# Substitutions in a minibinder against a CD3324 family protein

The starting design is an 86-residue minibinder that lays a four-stranded sheet against a mostly helical surface of its target, a CD3324 family protein from Terrisporobacter glycolicus.

Target sequence: MEGGYIYIPKKNKKSWGENTNTKNELKKRNEEILIKYSGGISVKDLANEYYLTQSSIRRIIRSLKK

Starting binder sequence: SPLFMYIFRVDYPPEAHGDVMRALRAIFPADRSRIVPIKNGTIVGLLEAREREFRIYRRRLERELARLARKYGGRISLSVTVVNSQ

The predicted pose of the binder on its target:
């Protein structure tokens, strides 16, 4: 019997990588943002690149000491 | 003694890029540093080190950058910032 009902399991839509080490990945991202800002990349351009608000970029940058 | 994160920025005449990059890679340990060209004439590095250790790296870098500034007849500058670890 080829007929009958078919259960179609829900697809795992995480075709992009699973974010299972979030603290380490956020640290590396924030270091990258700090590096680029220190090299003269603007807050506006960083916000656009990382899909963050300018306020979020400024919060990350506040970690720099003078 | 505690570890700190140091950010350093080097600005240089674009023709010096290869020599500046080679100097940075020769001085700073690859396993504890990230050295990133940002734009033509600018490199930024991030280093985890103790303060005394960083002073040694910085002194060596300053000597090399002074030599390269004479070689290329241009201004080479270094600035350093400590990352706030709060």
């Amino acid at each position: 019997m080829e007929g009958g009902y078919i259960y179609i399991p829900k697809k795992n839509k995480k075709s992009w990588g699973e974010n299972t080490n979030t603290k380490n990945e956020l640290k590396k991202r924030n270091e990258e943002i700090l590096i680029k800002y220190s090299g003269g990349i603007s807050v506006k351009d960083l916000a656009n690149e990382y899909y963050l608000t300018q306020s979020s970029i400024r919060r990350i940058i506040r970690s720099l000491k003078k | 003694s505690p570890l700190f994160m140091y950010i350093f920025r080097v600005d240089y005449p674009p023709e010096a890029h290869g020599d500046v990059m080679r100097a940075l890679r020769a001085i700073f340990p690859a396993d504890r540093s990230r050295i990133v060209p940002i734009k033509n004439g600018t490199i930024v590095g991030l280093l985890e080190a103790r303060e005394r250790e960083f002073r040694i790296y910085r002194r060596r870098l300053e000597r090399e950058l002074a030599r390269l500034a004479r070689k290329y007849g241009g201004r080479i500058s270094l600035s350093v910032t400590v990352v706030n670890s709060q």

Binder Arg34, Val36, Ile38, Val44 and Leu46 gather around target Ile35, and binder Ile7 rests against target Leu34. Binder Arg34 also forms a salt bridge with target Glu31, while binder Arg9 hydrogen-bonds to the backbone of target Ser38. Binder Val82 and Asn84 make backbone hydrogen bonds with target Lys65 and Ser63, respectively.

All structures and binding outcomes here are computed, with no measurements behind them. Each candidate makes substitutions in the baseline, meaning the best binder so far, and is compared with it.

## Met5→Tyr, Val36→Trp and Ile38→Arg

Q: Is the combined effect on affinity enhancing, neutral or detrimental?

A: Strongly detrimental, by prediction. In the baseline, binder Val36 and Ile38 both touch target Ile35, while binder Met5 only grazes the target. The candidate cannot be placed reliably. A bulky ring and a charge may suit this nonpolar patch poorly, though their effects cannot be separated.

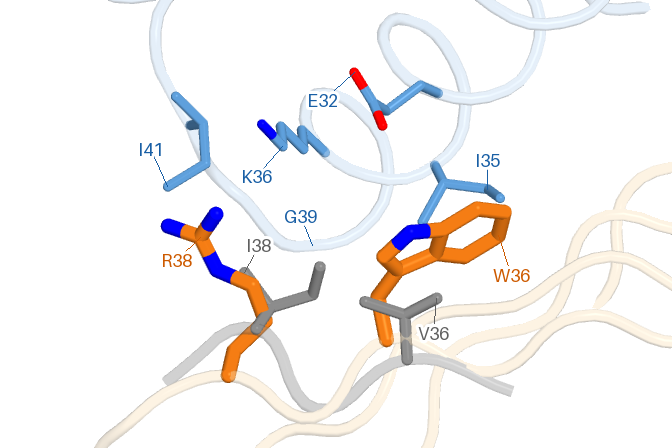
Ile38→Arg and Val36→Trp overlaid on the baseline pose, with old side chains gray, new ones orange, and target residues including Ile35 and Ile41 blue. Dashes in these pictures mark polar contacts in a single prediction; the discussion ignores those that don't recur across predictions.

## Ile38→Glu, Leu46→Ala and Val83→Glu

Q: What would you expect from these three substitutions?

A: Expect much weaker binding. Binder Ile38 and Leu46 help cover target Ile35 in the baseline, where binder Val83 makes only glancing contacts. No dependable binding arrangement emerges, plausibly because adding charge and shortening a side chain strip away that hydrophobic cover.

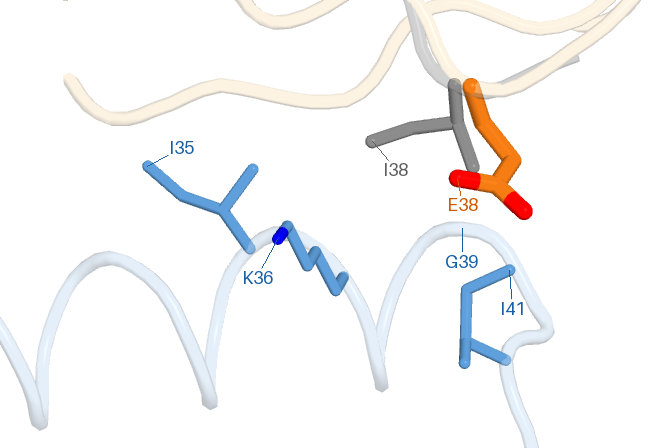
Ile38→Glu overlaid on the baseline pose, near target Ile35, Lys36, Gly39 and Ile41.

## Val36→Ile and Lys39→Thr

Q: What happens to affinity when this pair is introduced?

A: Predicted affinity falls sharply. Beforehand, binder Val36 touches target Ile35 and binder Lys39 brushes target Gly39. Afterward, the binder's placement is uncertain. These contacts do not explain so large a loss or show which substitution causes it.

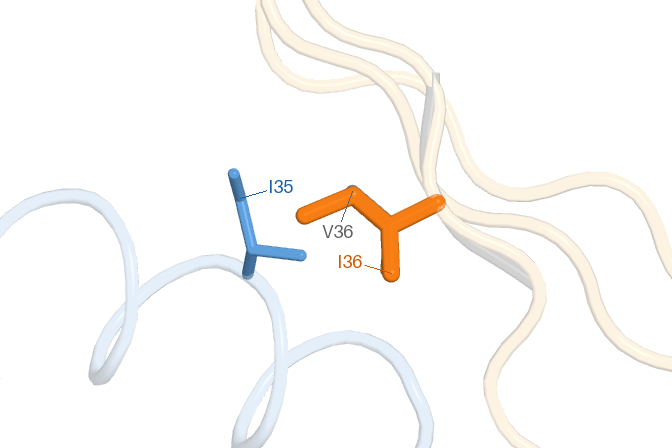
Val36→Ile overlaid on the baseline pose, beside target Ile35.

## Ile38→Val

Q: For binding, is this candidate an upgrade or a downgrade?

A: A predicted upgrade, and it becomes the baseline. With one carbon fewer, valine keeps the contacts with target Ile35, Gly39 and Ile41 and lets go of target Lys36. A compact hydrophobic side chain may fit more easily where the target helix runs into a loop.

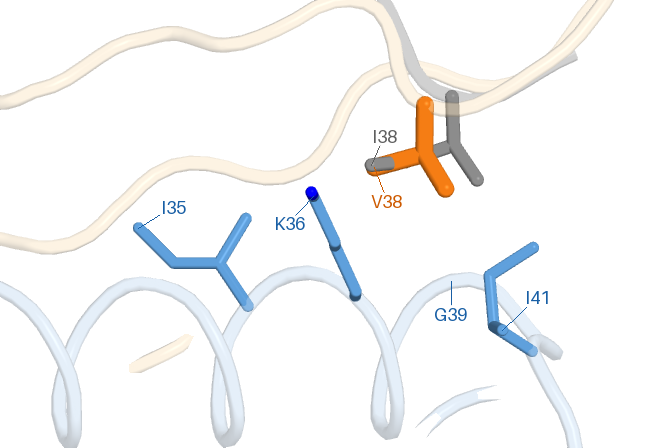
Ile38→Val among target Ile35, Lys36, Gly39 and Ile41.

## Val83→Leu

Q: Would you classify this substitution as enhancing, neutral or detrimental?

A: Neutral in the model, so it is not kept. The longer side chain trades contact with target Ser63 for target Lys65. Binder Arg34 and Thr81 lose some packing, apparently at little net cost.

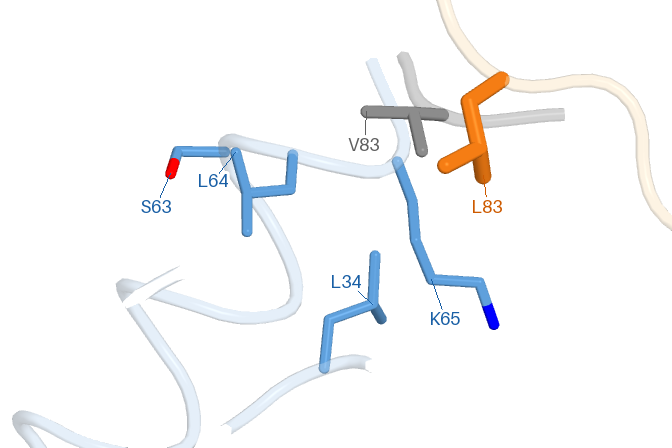
Val83→Leu near target Leu34, Ser63, Leu64 and Lys65.

## Val44→Ile, Val82→Phe and Val83→Met

Q: How would you expect binding to respond to this set?

A: Expect far weaker binding. All three side chains reach further: binder Ile44 adds target Gly39, binder Phe82 lies against target Lys65 and Lys66, and binder Met83 adds target Leu34 and Leu64. However, binder Arg9 and Val38 lose target Gly39, and binder Arg34 loses target Ile35. The extra bulk may keep the sheet from settling against the helix.

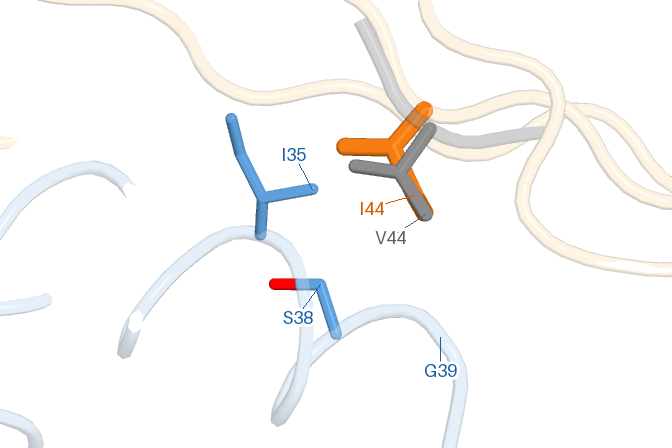
Val44→Ile facing target Ile35, Ser38 and Gly39.

## Val38→Thr, Lys39→Pro and Leu47→Phe

Q: What happens to affinity with these substitutions?

A: Computed affinity drops steeply, and no trustworthy complex emerges. Threonine puts a hydroxyl where binder Val38 meets target Ile35 and Ile41, and proline may distort the same strand. Binder Leu47 has no lasting target contact, so any effect there is probably indirect.

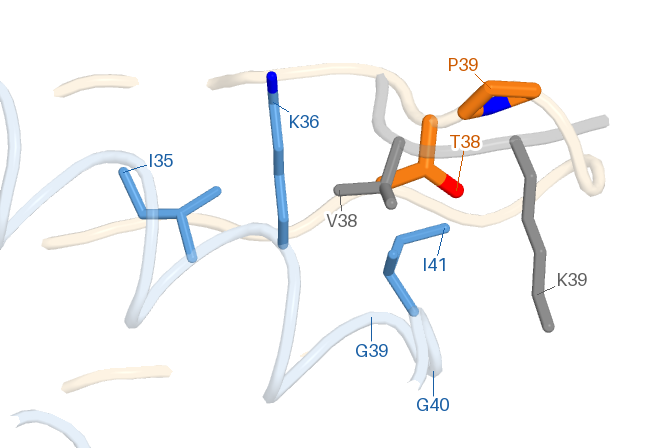
Val38→Thr and Lys39→Pro overlaid on the baseline pose, near target Ile35, Gly39, Gly40 and Ile41.

## Arg75→Pro

Q: Is this candidate an upgrade or a downgrade?

A: Neither; the prediction is a sideways move, and the baseline stays. Neither residue makes steady target contact from this binder loop, which seems to tolerate proline. A few packing contacts shift elsewhere without a clear effect.

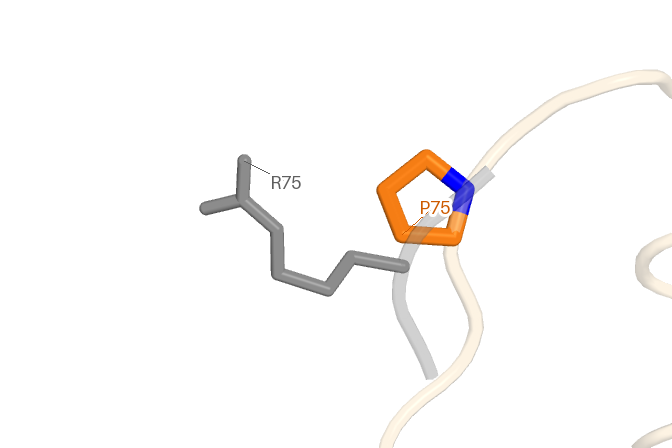
Arg75→Pro, with no target residue close enough to draw.

## Met5→Ser and Val44→Ala

Q: Is this pair enhancing, neutral or detrimental?

A: Enhancing, as modelled, and both enter the baseline. Binder position 5 gives up a faint contact with target Glu31. Binder Ala44 still touches target Ile35 but no longer target Ser38. A smaller side chain here may let the helix sit more comfortably, although either substitution could supply the gain.

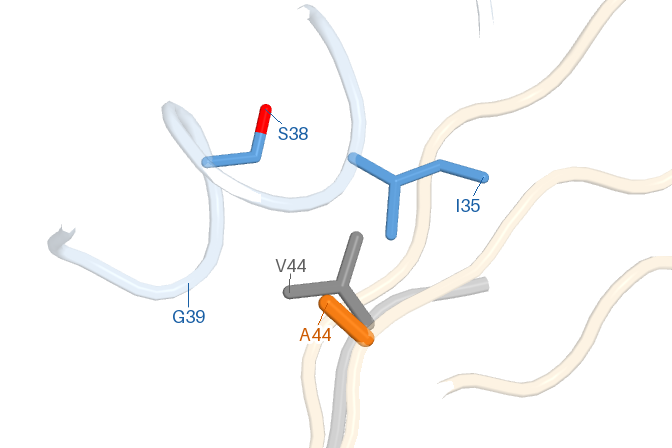
Val44→Ala facing target Ile35, Ser38 and Gly39.

## Lys39→Leu

Q: What would you expect from this single substitution?

A: Expect much weaker binding. Binder Lys39 only skims target Gly39 and Gly40, yet with leucine the model finds no convincing way to seat the binder. The lysine matters for some reason that its contacts do not reveal.

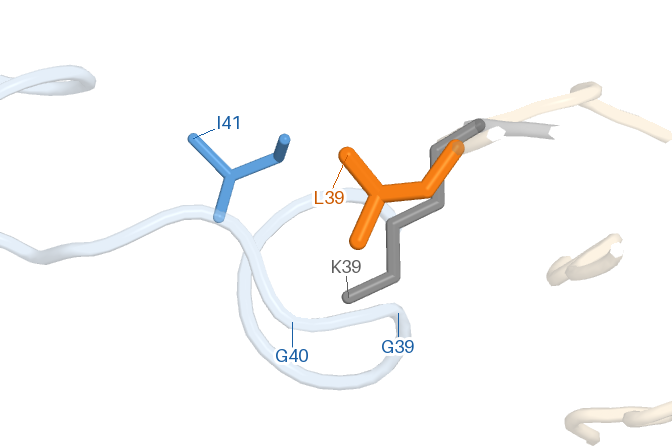
Lys39→Leu beside target Gly39, Gly40 and Ile41.

## Val36→Ile, Thr42→Val and Val83→Leu

Q: What happens to affinity when these three are combined?

A: Predicted affinity rises, and all three are carried forward. Binder Ile36 stays on target Ile35, binder Val42 stays on target Gly39, and binder Leu83 turns a marginal contact with target Leu64 into steady packing. Each adds nonpolar surface, which may improve the fit, but none can be credited alone. Val36→Ile is evidently tolerated here, casting suspicion on Lys39→Thr in their earlier pairing.

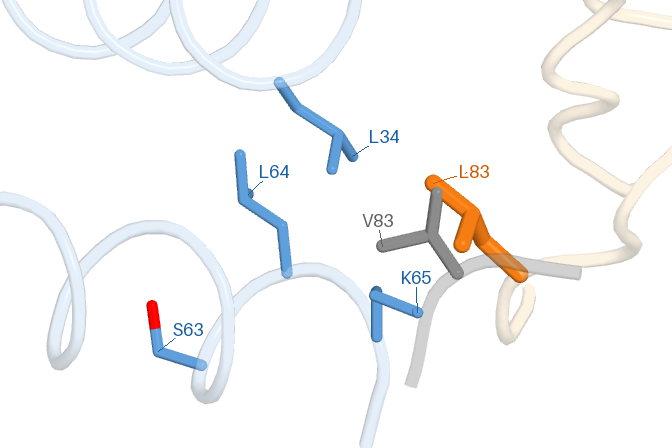
Val83→Leu with target Leu34, Ser63, Leu64 and Lys65.

## Ile36→Val, Lys39→Leu and Asn84→Ser

Q: Does this set make an upgrade or a downgrade?

A: A predicted downgrade. Binder Val36 still meets target Ile35, and binder Leu39 now reaches target Tyr5 and Ile41. The shorter binder Ser84 loses asparagine's hydrogen bond to the backbone of target Lys66. That loss may contribute, as may replacing the lysine or trimming the isoleucine.

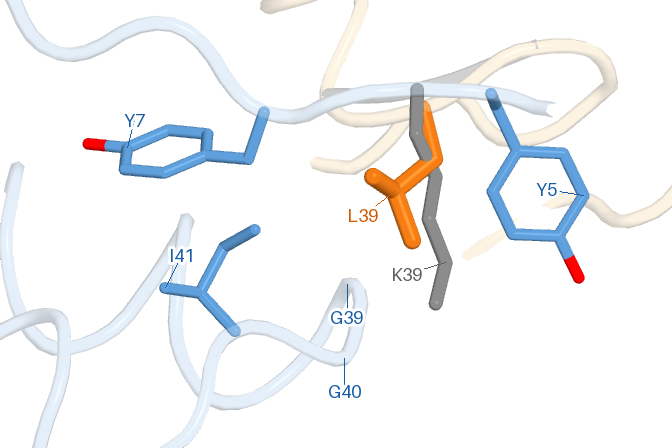
Lys39→Leu near target Tyr5, Tyr7 and Ile41, with the old binder laid onto the new pose.

## Arg34→Lys and Leu83→Asn

Q: How would you classify this pair: enhancing, neutral or detrimental?

A: Detrimental, by prediction. In the baseline, binder Arg34 forms salt bridges with target Glu31 and Glu32 and hydrogen-bonds to the backbone of target Lys28. Lysine keeps only the Glu32 bridge of these, and touches target Ile35. Binder Asn83 leaves target Leu64 for target Leu34 and a hydrogen bond to target Ser63.

Binder Glu48 gains a salt bridge with target Lys27, but the new contacts do not compensate. Arginine's broad charged group, able to hold several partners, may be the harder loss to replace.

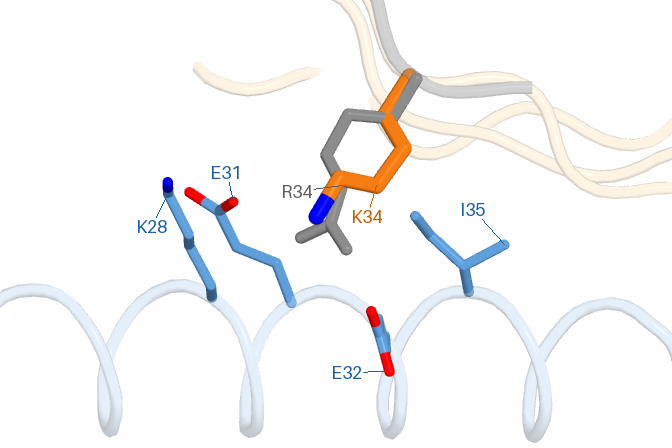
Arg34→Lys among target Lys28, Glu31, Glu32 and Ile35.

## Val42→Leu

Q: What would you expect if leucine replaced this valine?

A: Expect a large loss of binding. Leucine still touches target Gly39, but binder Arg9 loses that contact and binder Val38 loses target Lys36, while binder Ile36 picks up target Glu32. Glycine allows a very close approach, so the longer side chain may act as a wedge.

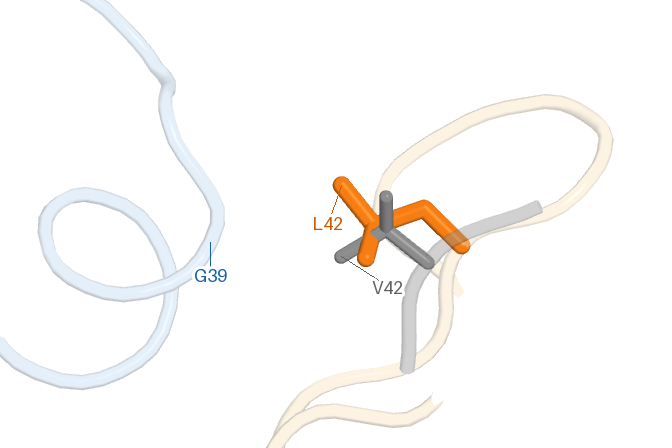
Val42→Leu beside target Gly39.

## Arg9→Met

Q: What happens to affinity after this substitution?

A: Modelled affinity falls. Methionine preserves the contact with target Gly39, but its side chain cannot donate arginine's hydrogen bond to the backbone of target Ser38. Losing that bond near the end of the helix is the likely cost.

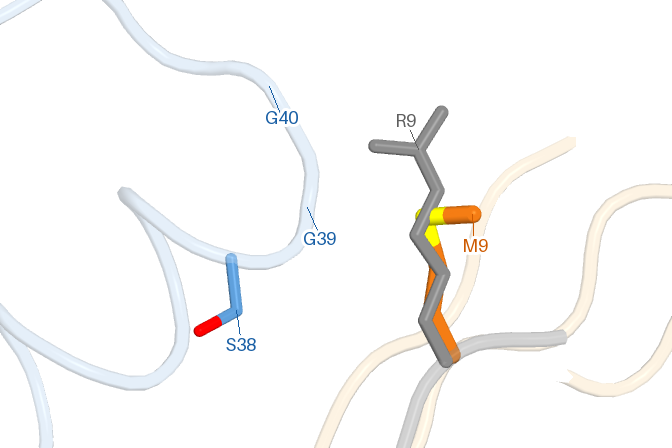
Arg9→Met near target Ser38, Gly39 and Gly40.

## Ile7→Val and Arg9→Tyr

Q: For binding, is this pair an upgrade or a downgrade?

A: A large predicted downgrade. Binder position 7 switches from target Leu34 to target Ile35, and binder Tyr9 hydrogen-bonds to the backbone of target Ile35 instead of Ser38. Binder Val38, Val42 and Ala44 each lose a contact as binder Ile36 and Lys39 gain some, suggesting that the sheet shifts into a poorer position.

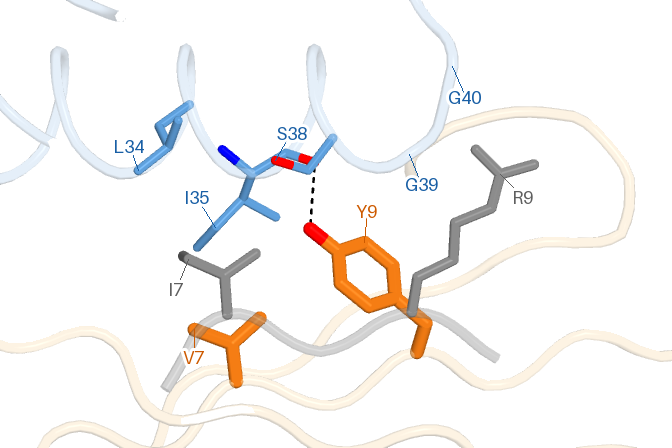
Arg9→Tyr and Ile7→Val near target Leu34, Ile35, Ser38 and Gly39.

## Leu83→Ile

Q: Is this substitution enhancing, neutral or detrimental?

A: Neutral, as computed, so leucine stays. Isoleucine contacts target Leu34 in place of target Leu64, and one hydrophobic contact appears to serve about as well as the other.

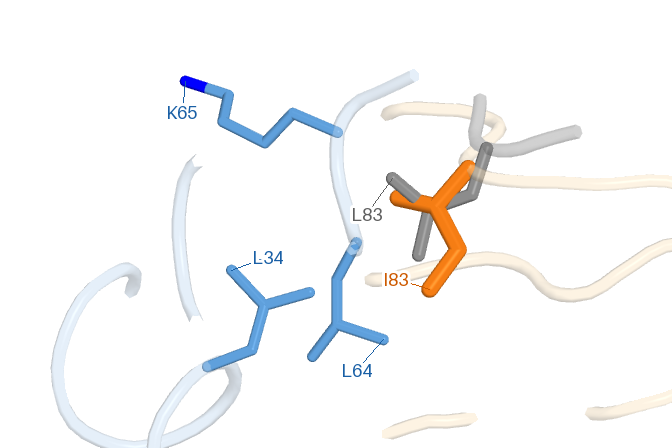
Leu83→Ile near target Leu34, Leu64 and Lys65.

## Gly45→Ile

Q: What would you expect with isoleucine at this position?

A: Expect much weaker binding. Binder Gly45 makes only slight contact with target Ile35, and the candidate has no reliable bound position. Because side chains alternate sides along a strand, isoleucine probably points away from the face carrying binder Ala44 and Leu46, and may crowd the binder's own core.

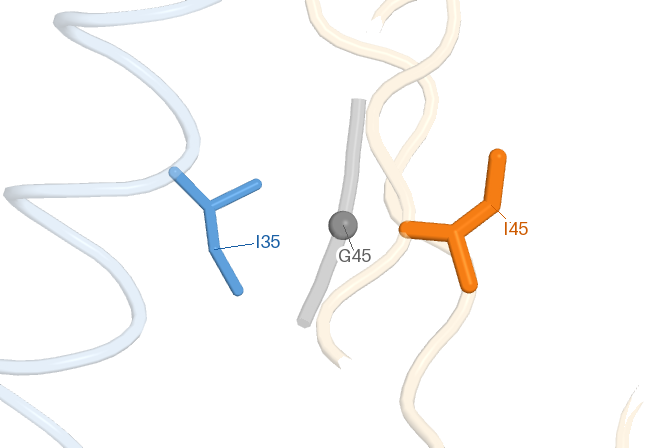
Gly45→Ile overlaid on the baseline pose, near target Ile35.

## The resulting design

The best design carries Met5→Ser, Val36→Ile, Ile38→Val, Thr42→Val, Val44→Ala and Val83→Leu. Its predicted binding is far better than the starting design's, and its interface is modelled with confidence.

Final binder sequence: SPLFSYIFRVDYPPEAHGDVMRALRAIFPADRSRIIPVKNGVIAGLLEAREREFRIYRRRLERELARLARKYGGRISLSVTVLNSQ

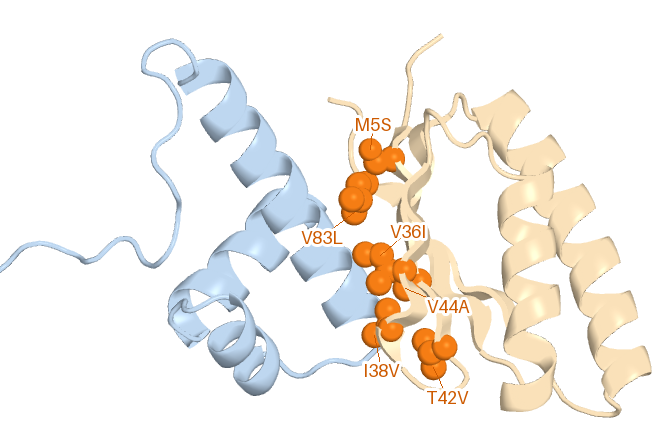
The whole final complex, with the target pale blue, the binder pale orange, and side chains that differ from the start as orange spheres.

## What this target wants from a binder

The predictions favor a closely fitted hydrophobic face. Binder Ile36, Ala44 and Leu46 surround target Ile35, binder Ile7 meets target Leu34, and compact valines at binder positions 38 and 42 lie against target Gly39. Binder position 83 is more forgiving, accepting valine, leucine or isoleucine.

Around that face, they favor polar side chains with enough reach: binder Arg34 for target Glu31 and Glu32, binder Arg9 for the backbone of target Ser38, and binder Asn84 for the backbone of target Lys66. Of these, only Arg9 is tested in isolation.

They also favor keeping binder Lys39 and Gly45, despite their slight contacts, and avoiding leucine at binder position 42. On the less certain evidence of combined substitutions, they disfavor polar or charged side chains at binder position 38 and extra bulk at binder position 44.